The binder covers a patch of short strands and loops on dUTP diphosphatase from Veillonella, where nonpolar side chains lie among polar groups and exposed backbone.

Target sequence: MARTSTKKTQETEAITLNGEQVLIELLNDNAVIPEAKTDGAGCMDITIPMTVSVPPVTVQTKATEIPLGFKVVIPKGHTMRIQLRSSVGRDYPISLANIEGIVDEDFRGEVMLFVRNYSKHIVMLEQGMRVAQCWLEKTVPMTFVAGEVVEDTERGTESGSTGK

The starting design is a helical minibinder of 80 residues: MSEVEKEMKEAIEELKEFIEKVKKMSNEEVVSPGILKKYIDLFDVAMELLEKEPNEELEELIYELVNVFNKKLYEYYGKQ

Predicted starting complex, target first:
Amino acid sequence: MARTSTKKTQETEAITLNGEQVLIELLNDNAVIPEAKTDGAGCMDITIPMTVSVPPVTVQTKATEIPLGFKVVIPKGHTMRIQLRSSVGRDYPISLANIEGIVDEDFRGEVMLFVRNYSKHIVMLEQGMRVAQCWLEKTVPMTFVAGEVVEDTERGTESGSTGK
Amino acid sequence: MSEVEKEMKEAIEELKEFIEKVKKMSNEEVVSPGILKKYIDLFDVAMELLEKEPNEELEELIYELVNVFNKKLYEYYGKQ
């Protein structure tokens, strides 16, 4: 029975979480707990805890990793989603490599952004910049069953809009 | 020697010198505005030259520059 875990265990046992609360552990002094910009906002802003140099994809095709400096516990039955803030997607020539980050309820690693730069210049993203935003969604479990699909609806096999 | 070839040789030498300097810099010095500006400027000059004429050594140096510089940034902000 060891070591520093006693102190962590006491603090963890004292914390009672509601079903929509996300436990967050800050991993360094520069890490920032995501915050909503308004009381009615559906998303919380993610601030990067470090400056990072994002080289062009023509120099480095592998995405640039940005550690956010925190770990989370996503409540059961939920998934946390991450996208760039709209102003960042508009004004910077970058995107998330996976388009949208997905943090599953059983993930216990450090939360990361993966960024690609489509310009021919280095893009510097500075510590303290609100680069991304996140929100929590309920997850509907799904199981696939193999079988033949029959045409039993009026739409049938037509995709997209009707007509024209 | 053509003007592009002369500029290429100068850029290669300056990149080599800067990369070795960055490897020896303290992590705090790397984040200074002057060093950040030089990093960006050297990268941009190198990319402009590569648009004019291919050069494998310069391509390898740009890749090394980015990796070395980002490693220092990660170390400064707490990635050890």

All structures and effects described here are computed predictions, not measurements. Each trial mutates the working design, the best so far, and its mutations carry forward only if it improves on that design.

## Trial 1

Q: On helix 3, binder F43 rests against target P56, V59, H121 and I122, while binder D44 hydrogen-bonds to H121. What does F43M/D44L do?

A: Predicted affinity falls sharply. M43 keeps only I122, and leucine cannot form the hydrogen bond. Losing either the broad ring or the polar link could be responsible.

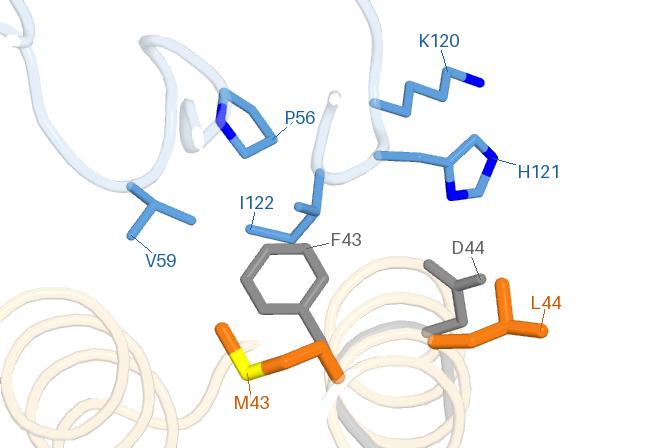
F43M/D44L near target P56, V59, H121 and I122, with old side chains gray, new ones orange and target residues blue. These views use one predicted model apiece and draw its polar contacts as dashes; the text follows the consensus of the predictions, so the two can differ.

## Trial 2

Q: On helix 4, binder N70 hydrogen-bonds to the target's S53 backbone. Binder Y77 contacts M50, T51 and Q127, hydrogen-bonding to T51. How does N70Q/Y77H fare?

A: It is predicted to be neutral. Q70 preserves the backbone bond, while H77 retains only M50. The contacts do not explain why this costs so little.

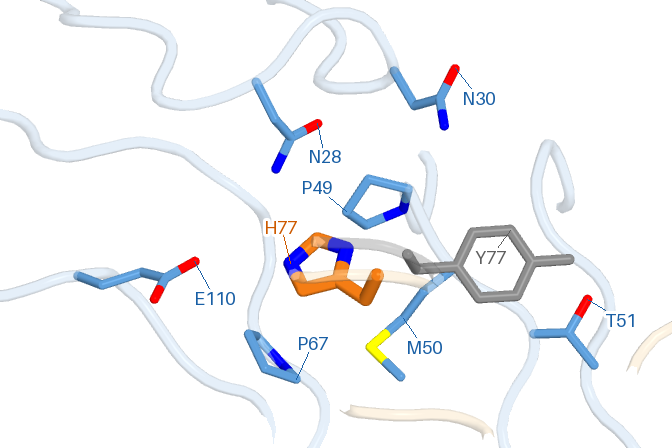
Y77H beside target M50 and T51.

## Trial 3

Q: Binder N67 grazes target Q60, and binder N70 bonds to S53. What follows from N67D/N70K?

A: Predicted affinity holds steady. Neither new residue makes a lasting contact, but binder L36, Y63 and L73 gain contacts that may compensate.

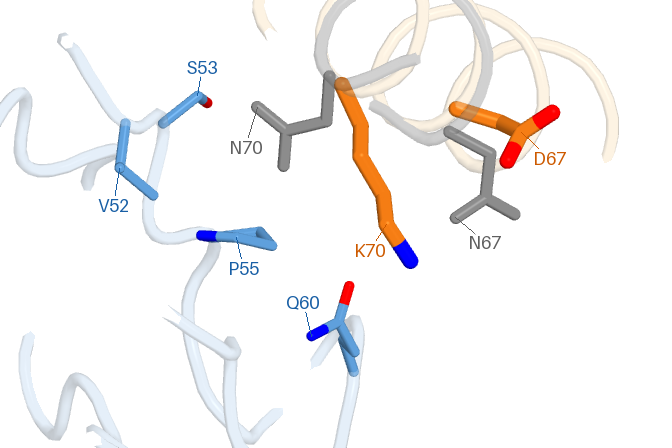
N67D/N70K near target S53 and Q60.

## Trial 4

Q: Binder K79 sits in a loop with no stable target contact. What happens when it changes alongside N70, the partner of target S53, in N70R/K79L?

A: The result is a large predicted loss. The binder cannot be placed reliably on the target, so the cause is unclear.

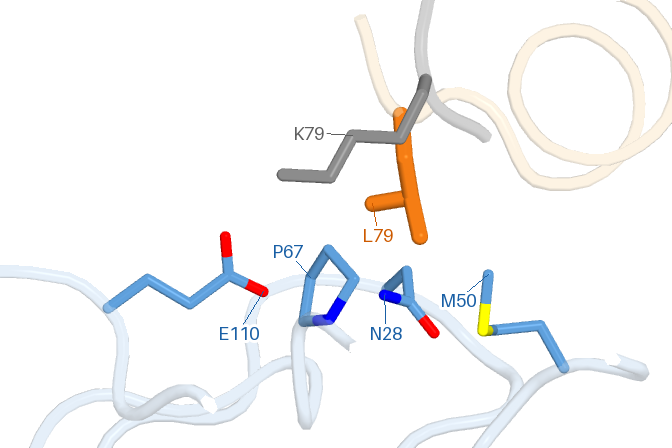
K79L near target N28, M50, P67 and E110.

## Trial 5

Q: Binder Y39 contacts target S53 and I122, hydrogen-bonding to S53, while binder Y77 bonds to T51. What comes of Y39T/Y77F?

A: The pair is predicted to be strongly deleterious. Short T39 loses touch with the target, and F77 keeps its neighbors but lacks the bonding hydroxyl. Since H77 also lost that bond without a net penalty, position 39 is the likelier cause.

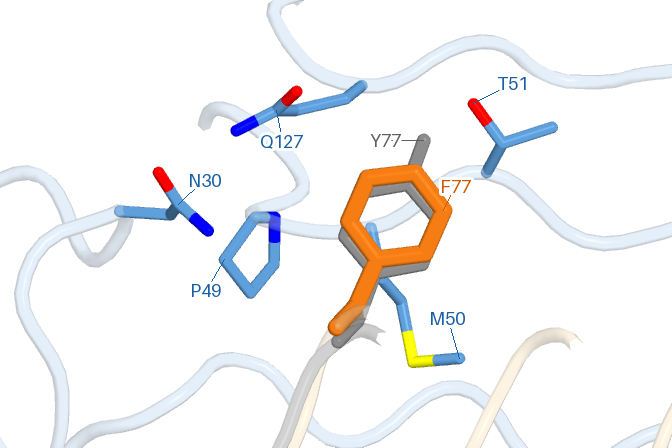
Y77F among target M50, T51 and Q127.

## Trial 6

Q: Binder I62 touches target V59. Binder Y74 lies against M50 and V52 and hydrogen-bonds to the E65 backbone. What about I62E/Y74I?

A: Predicted affinity falls. I74 keeps only M50, and E62 still meets V59. Placing a charge against valine may be costly, as may the reduced contact at 74.

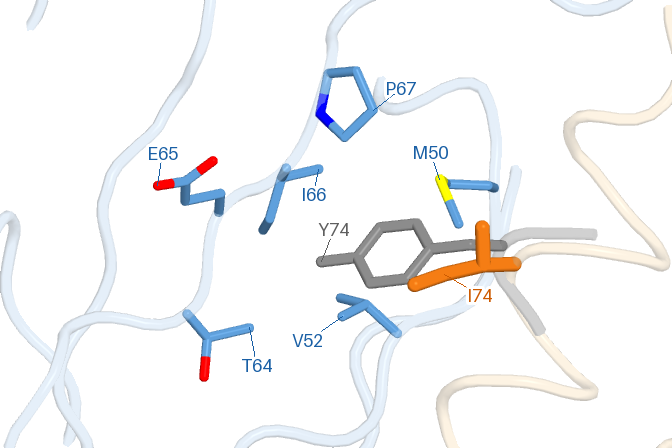
Y74I near target M50, V52 and E65.

## Trial 7

Q: Binder Y63 only brushes target V59, and binder L73 contacts V52. What is the effect of Y63Q/L73F?

A: It is predicted to be beneficial, and this becomes the working design. Q63 hydrogen-bonds to the V59 backbone, while F73 spreads across T51, V52 and M124. Nearby, binder N70 adds a bond to S53 and Y77 one to N30. The new amide and the wider nonpolar surface could both contribute.

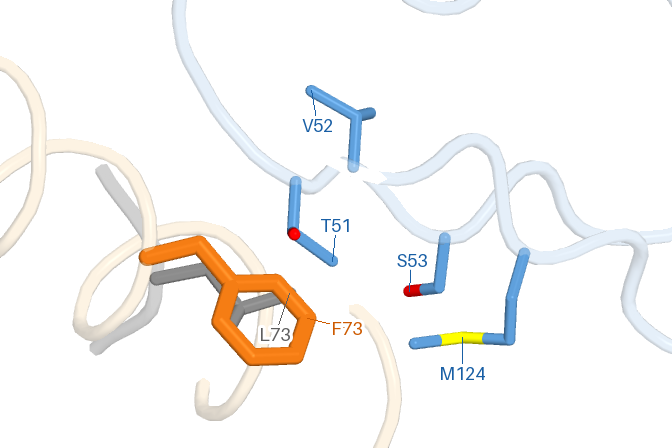
L73F beside target T51, V52 and M124.

## Trial 8

Q: Binder V66 rests on target P55, and binder F73 spans T51, V52 and M124. Where does V66S/F73L lead?

A: It brings a predicted loss. L73 misses M124, and S66 still touches P55 but offers its ring less nonpolar surface. Either could weaken the packing.

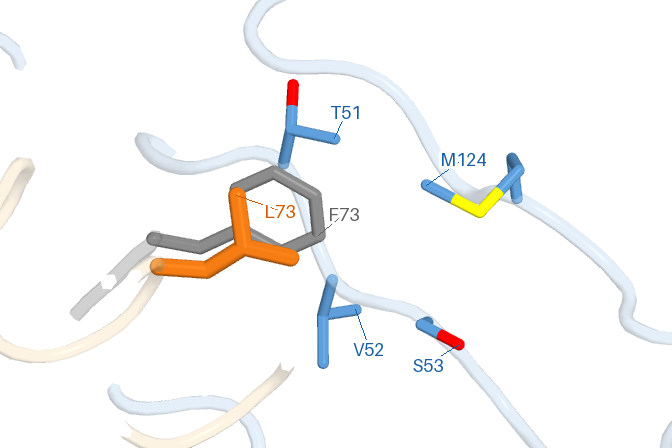
F73L beside target T51, V52 and M124.

## Trial 9

Q: Binder I40 contacts target I122 and M124, and binder N70 bonds to both the backbone and side chain of S53. How does I40W/N70M compare?

A: Predicted affinity drops steeply. W40 loses M124, and M70 lies against V52 and S53 without hydrogen bonds. K70 was tolerated without bonding to S53, so suspicion leans toward the bulky tryptophan.

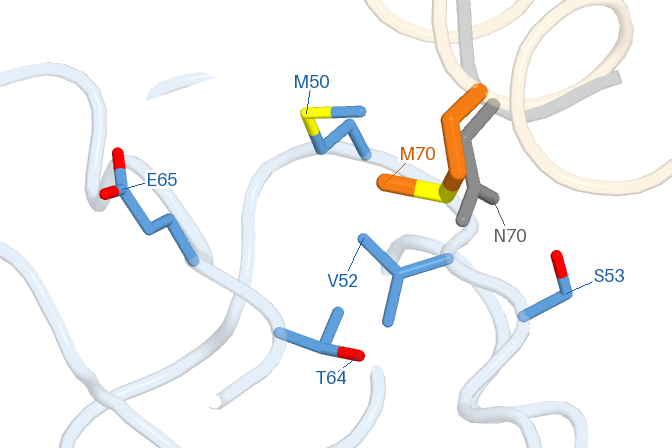
N70M near target V52 and S53.

## Trial 10

Q: Binder Y74 now touches target M50 and P67 and bonds to the E65 backbone, while binder G78 skims N28 and M50. What does Y74K/G78A do?

A: The change is predicted to be neutral. K74 keeps only M50, and A78 remains at the fringe. The tyrosine's backbone bond appears dispensable here.

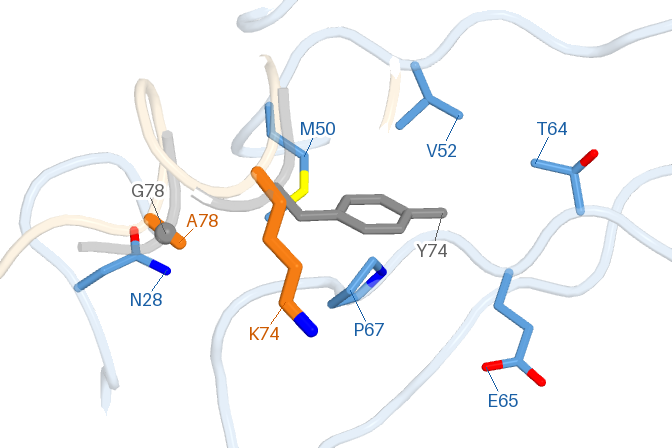
Y74K/G78A near target N28, M50, E65 and P67.

## Trial 11

Q: Binder D44 bonds to target H121, and binder F73 covers T51, V52 and M124. What results from D44N/F73M?

A: A large predicted loss results. N44 hardly reaches H121, and M73 misses M124. Asparagine resembles aspartate in shape, so the missing charge may matter, though M73 could share the blame.

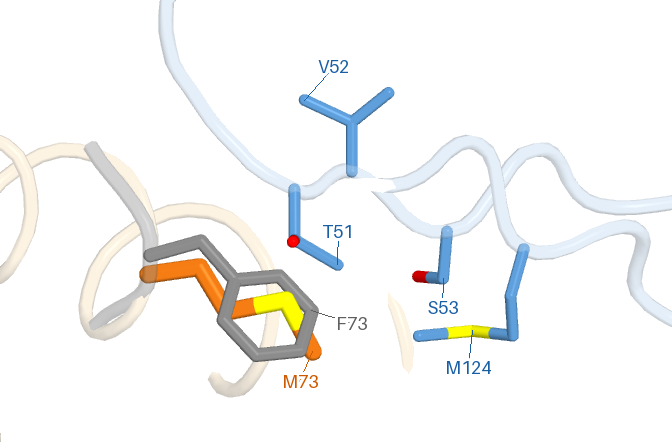
F73M beside target T51, V52 and M124.

## Trial 12

Q: Binder Y39 bonds to target S53 and touches I122 and M124, which binder F73 also contacts. How does Y39I/F73Y fare?

A: It is predicted to be strongly deleterious. No dependable binding arrangement emerges, so the effects of removing one aromatic ring and adding a hydroxyl to another cannot be separated.

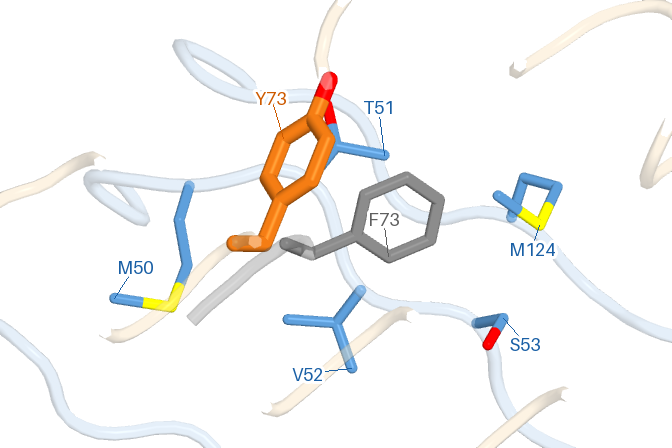
F73Y near target T51, V52 and M124.

## Trial 13

Q: Binder Y39 bridges target S53, I122 and M124, while binder Y74 meets M50, P67 and E65. What follows from Y39S/Y74M?

A: Predicted affinity falls. S39 has no persistent contact, and M74 keeps only M50. K74 was tolerated with that same contact, which again points toward the loss of Y39.

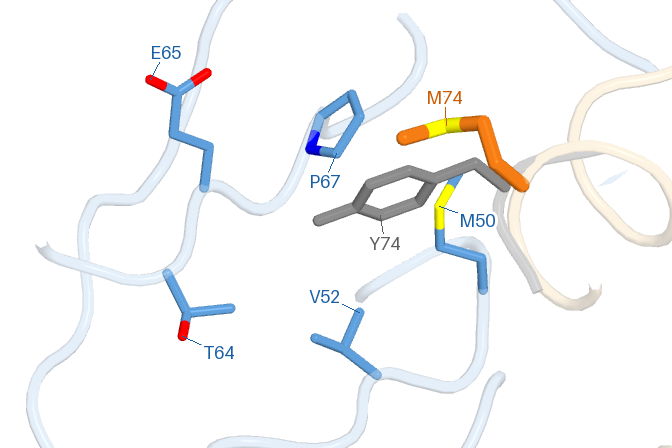
Y74M near target M50, E65 and P67.

## Trial 14

Q: Binder Q63 bonds to the target's V59 backbone, and binder F73 lies over T51, V52 and M124. What about Q63D/F73W?

A: The pair is predicted to be deleterious. D63 bonds to Q60 instead, and W73 adds S53. Meanwhile binder I40, F43 and D44 lose contacts with I122, V59 and H121, respectively, suggesting that these local additions unsettle helix 3.

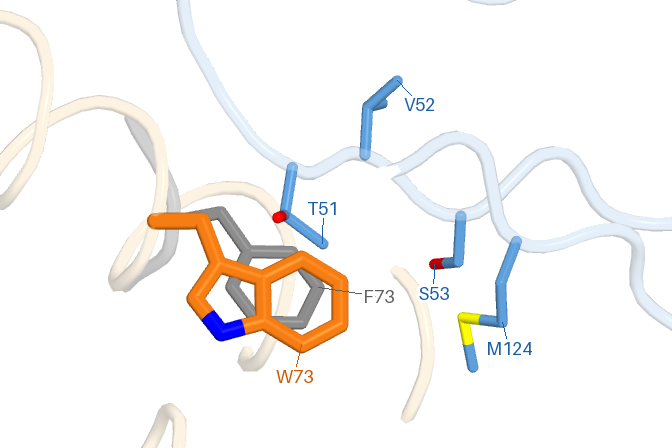
F73W against target T51, V52, S53 and M124.

## Trial 15

Q: Binder F73 and Y77 flank target T51, with Y77 also reaching N30, M50 and Q127. What comes of F73V/Y77K?

A: Predicted affinity plunges. V73 touches M50 instead of its former partners, and K77 merely grazes N28. Removing both rings probably lets this end of helix 4 shift.

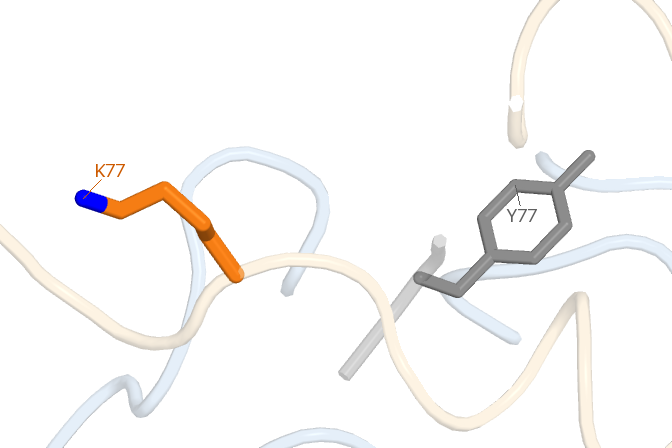
Y77K, with the old binder laid onto the new pose and no target residue close enough to draw.

## Trial 16

Q: Binder F43 contacts target P56, V59 and I122, and binder F73 contacts T51, V52 and M124. What does F43H/F73L do?

A: The predicted loss is large. H43 trades V59 for H121, L73 keeps only V52, and binder Q63 loses its backbone bond. A polar ring may suit the nonpolar cluster poorly, though the smaller residue at 73 could also contribute.

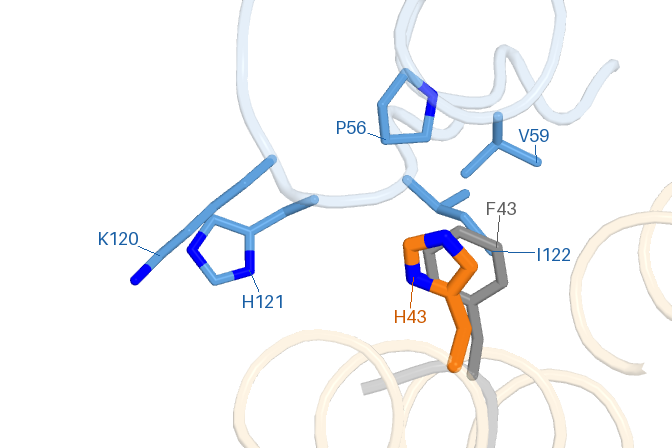
F43H among target P56, V59, H121 and I122.

## Trial 17

Q: Binder N70 bonds to target S53, one turn from where binder F73 meets T51, V52 and M124. How does N70Q/F73M compare?

A: Predicted affinity is essentially unchanged. M73 retains all those partners. Q70 keeps the S53 backbone bond, touches P55 and bonds to Q60 and T64. Methionine can evidently serve here, perhaps helped by Q70, which strengthens the case against D44N in trial 11.

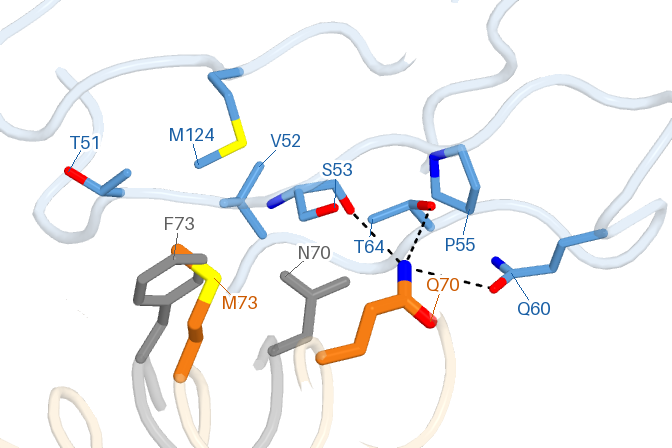
N70Q/F73M near target T51, V52, S53, Q60, T64 and M124.

## Trial 18

Q: Binder L36 has no lasting target contact, and binder G78 lies just within reach of N28 and M50. What is the effect of L36K/G78M?

A: It yields a predicted gain and becomes the working design. K36 forms a salt bridge with E126, and M78 nestles against N28, P49, M50 and P67. Both engage little-used surface, apparently outweighing lost contacts at binder I40, F73 and Y74, but neither is tested alone.

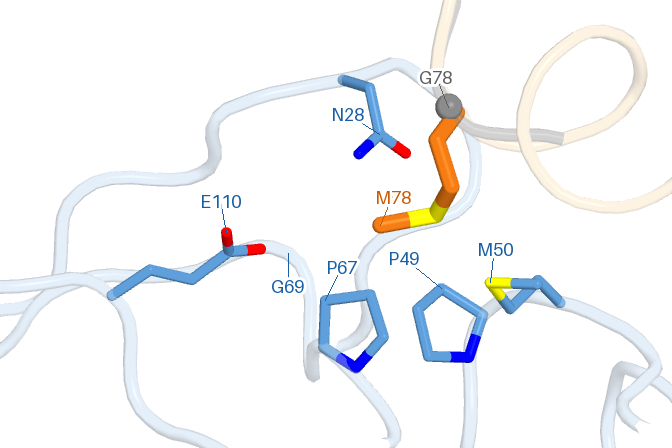
G78M against target N28, P49, M50 and P67.

## What the target asks of a binder

The best design carries L36K/Y63Q/L73F/G78M and is predicted to bind far better than the start, with a confidently modelled interface: MSEVEKEMKEAIEELKEFIEKVKKMSNEEVVSPGIKKKYIDLFDVAMELLEKEPNEELEELIQELVNVFNKKFYEYYMKQ

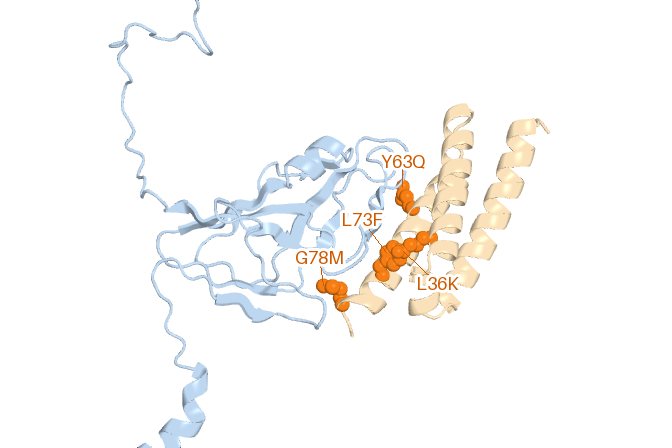
The final complex, with the target pale blue, the binder pale orange and side chains that differ from the start as orange spheres.

Because the mutations come in pairs, each positional preference is an inference. On binder helix 3, the predictions favor Y39, whose ring and hydroxyl suit target S53, I122 and M124, and nonpolar F43 against P56, V59 and I122. They also favor I40 beside M124, acidic D44 facing H121, and a lysine at 36 opposite E126.

On helix 4, they favor nonpolar I62 and V66 against target V59 and P55, glutamine at 63 for the V59 backbone, and phenylalanine at 73 over T51 and M124. An amide at 70 suits S53, although lysine is tolerated. Tyrosine or histidine serves at 77, position 74 accepts lysine, and a long nonpolar side chain at 78 fills the space by P49, M50 and P67.

The predictions argue against shrinking Y39, replacing F43 or D44, placing tryptophan at 40 or 73, and removing the rings at 73 and 77 together.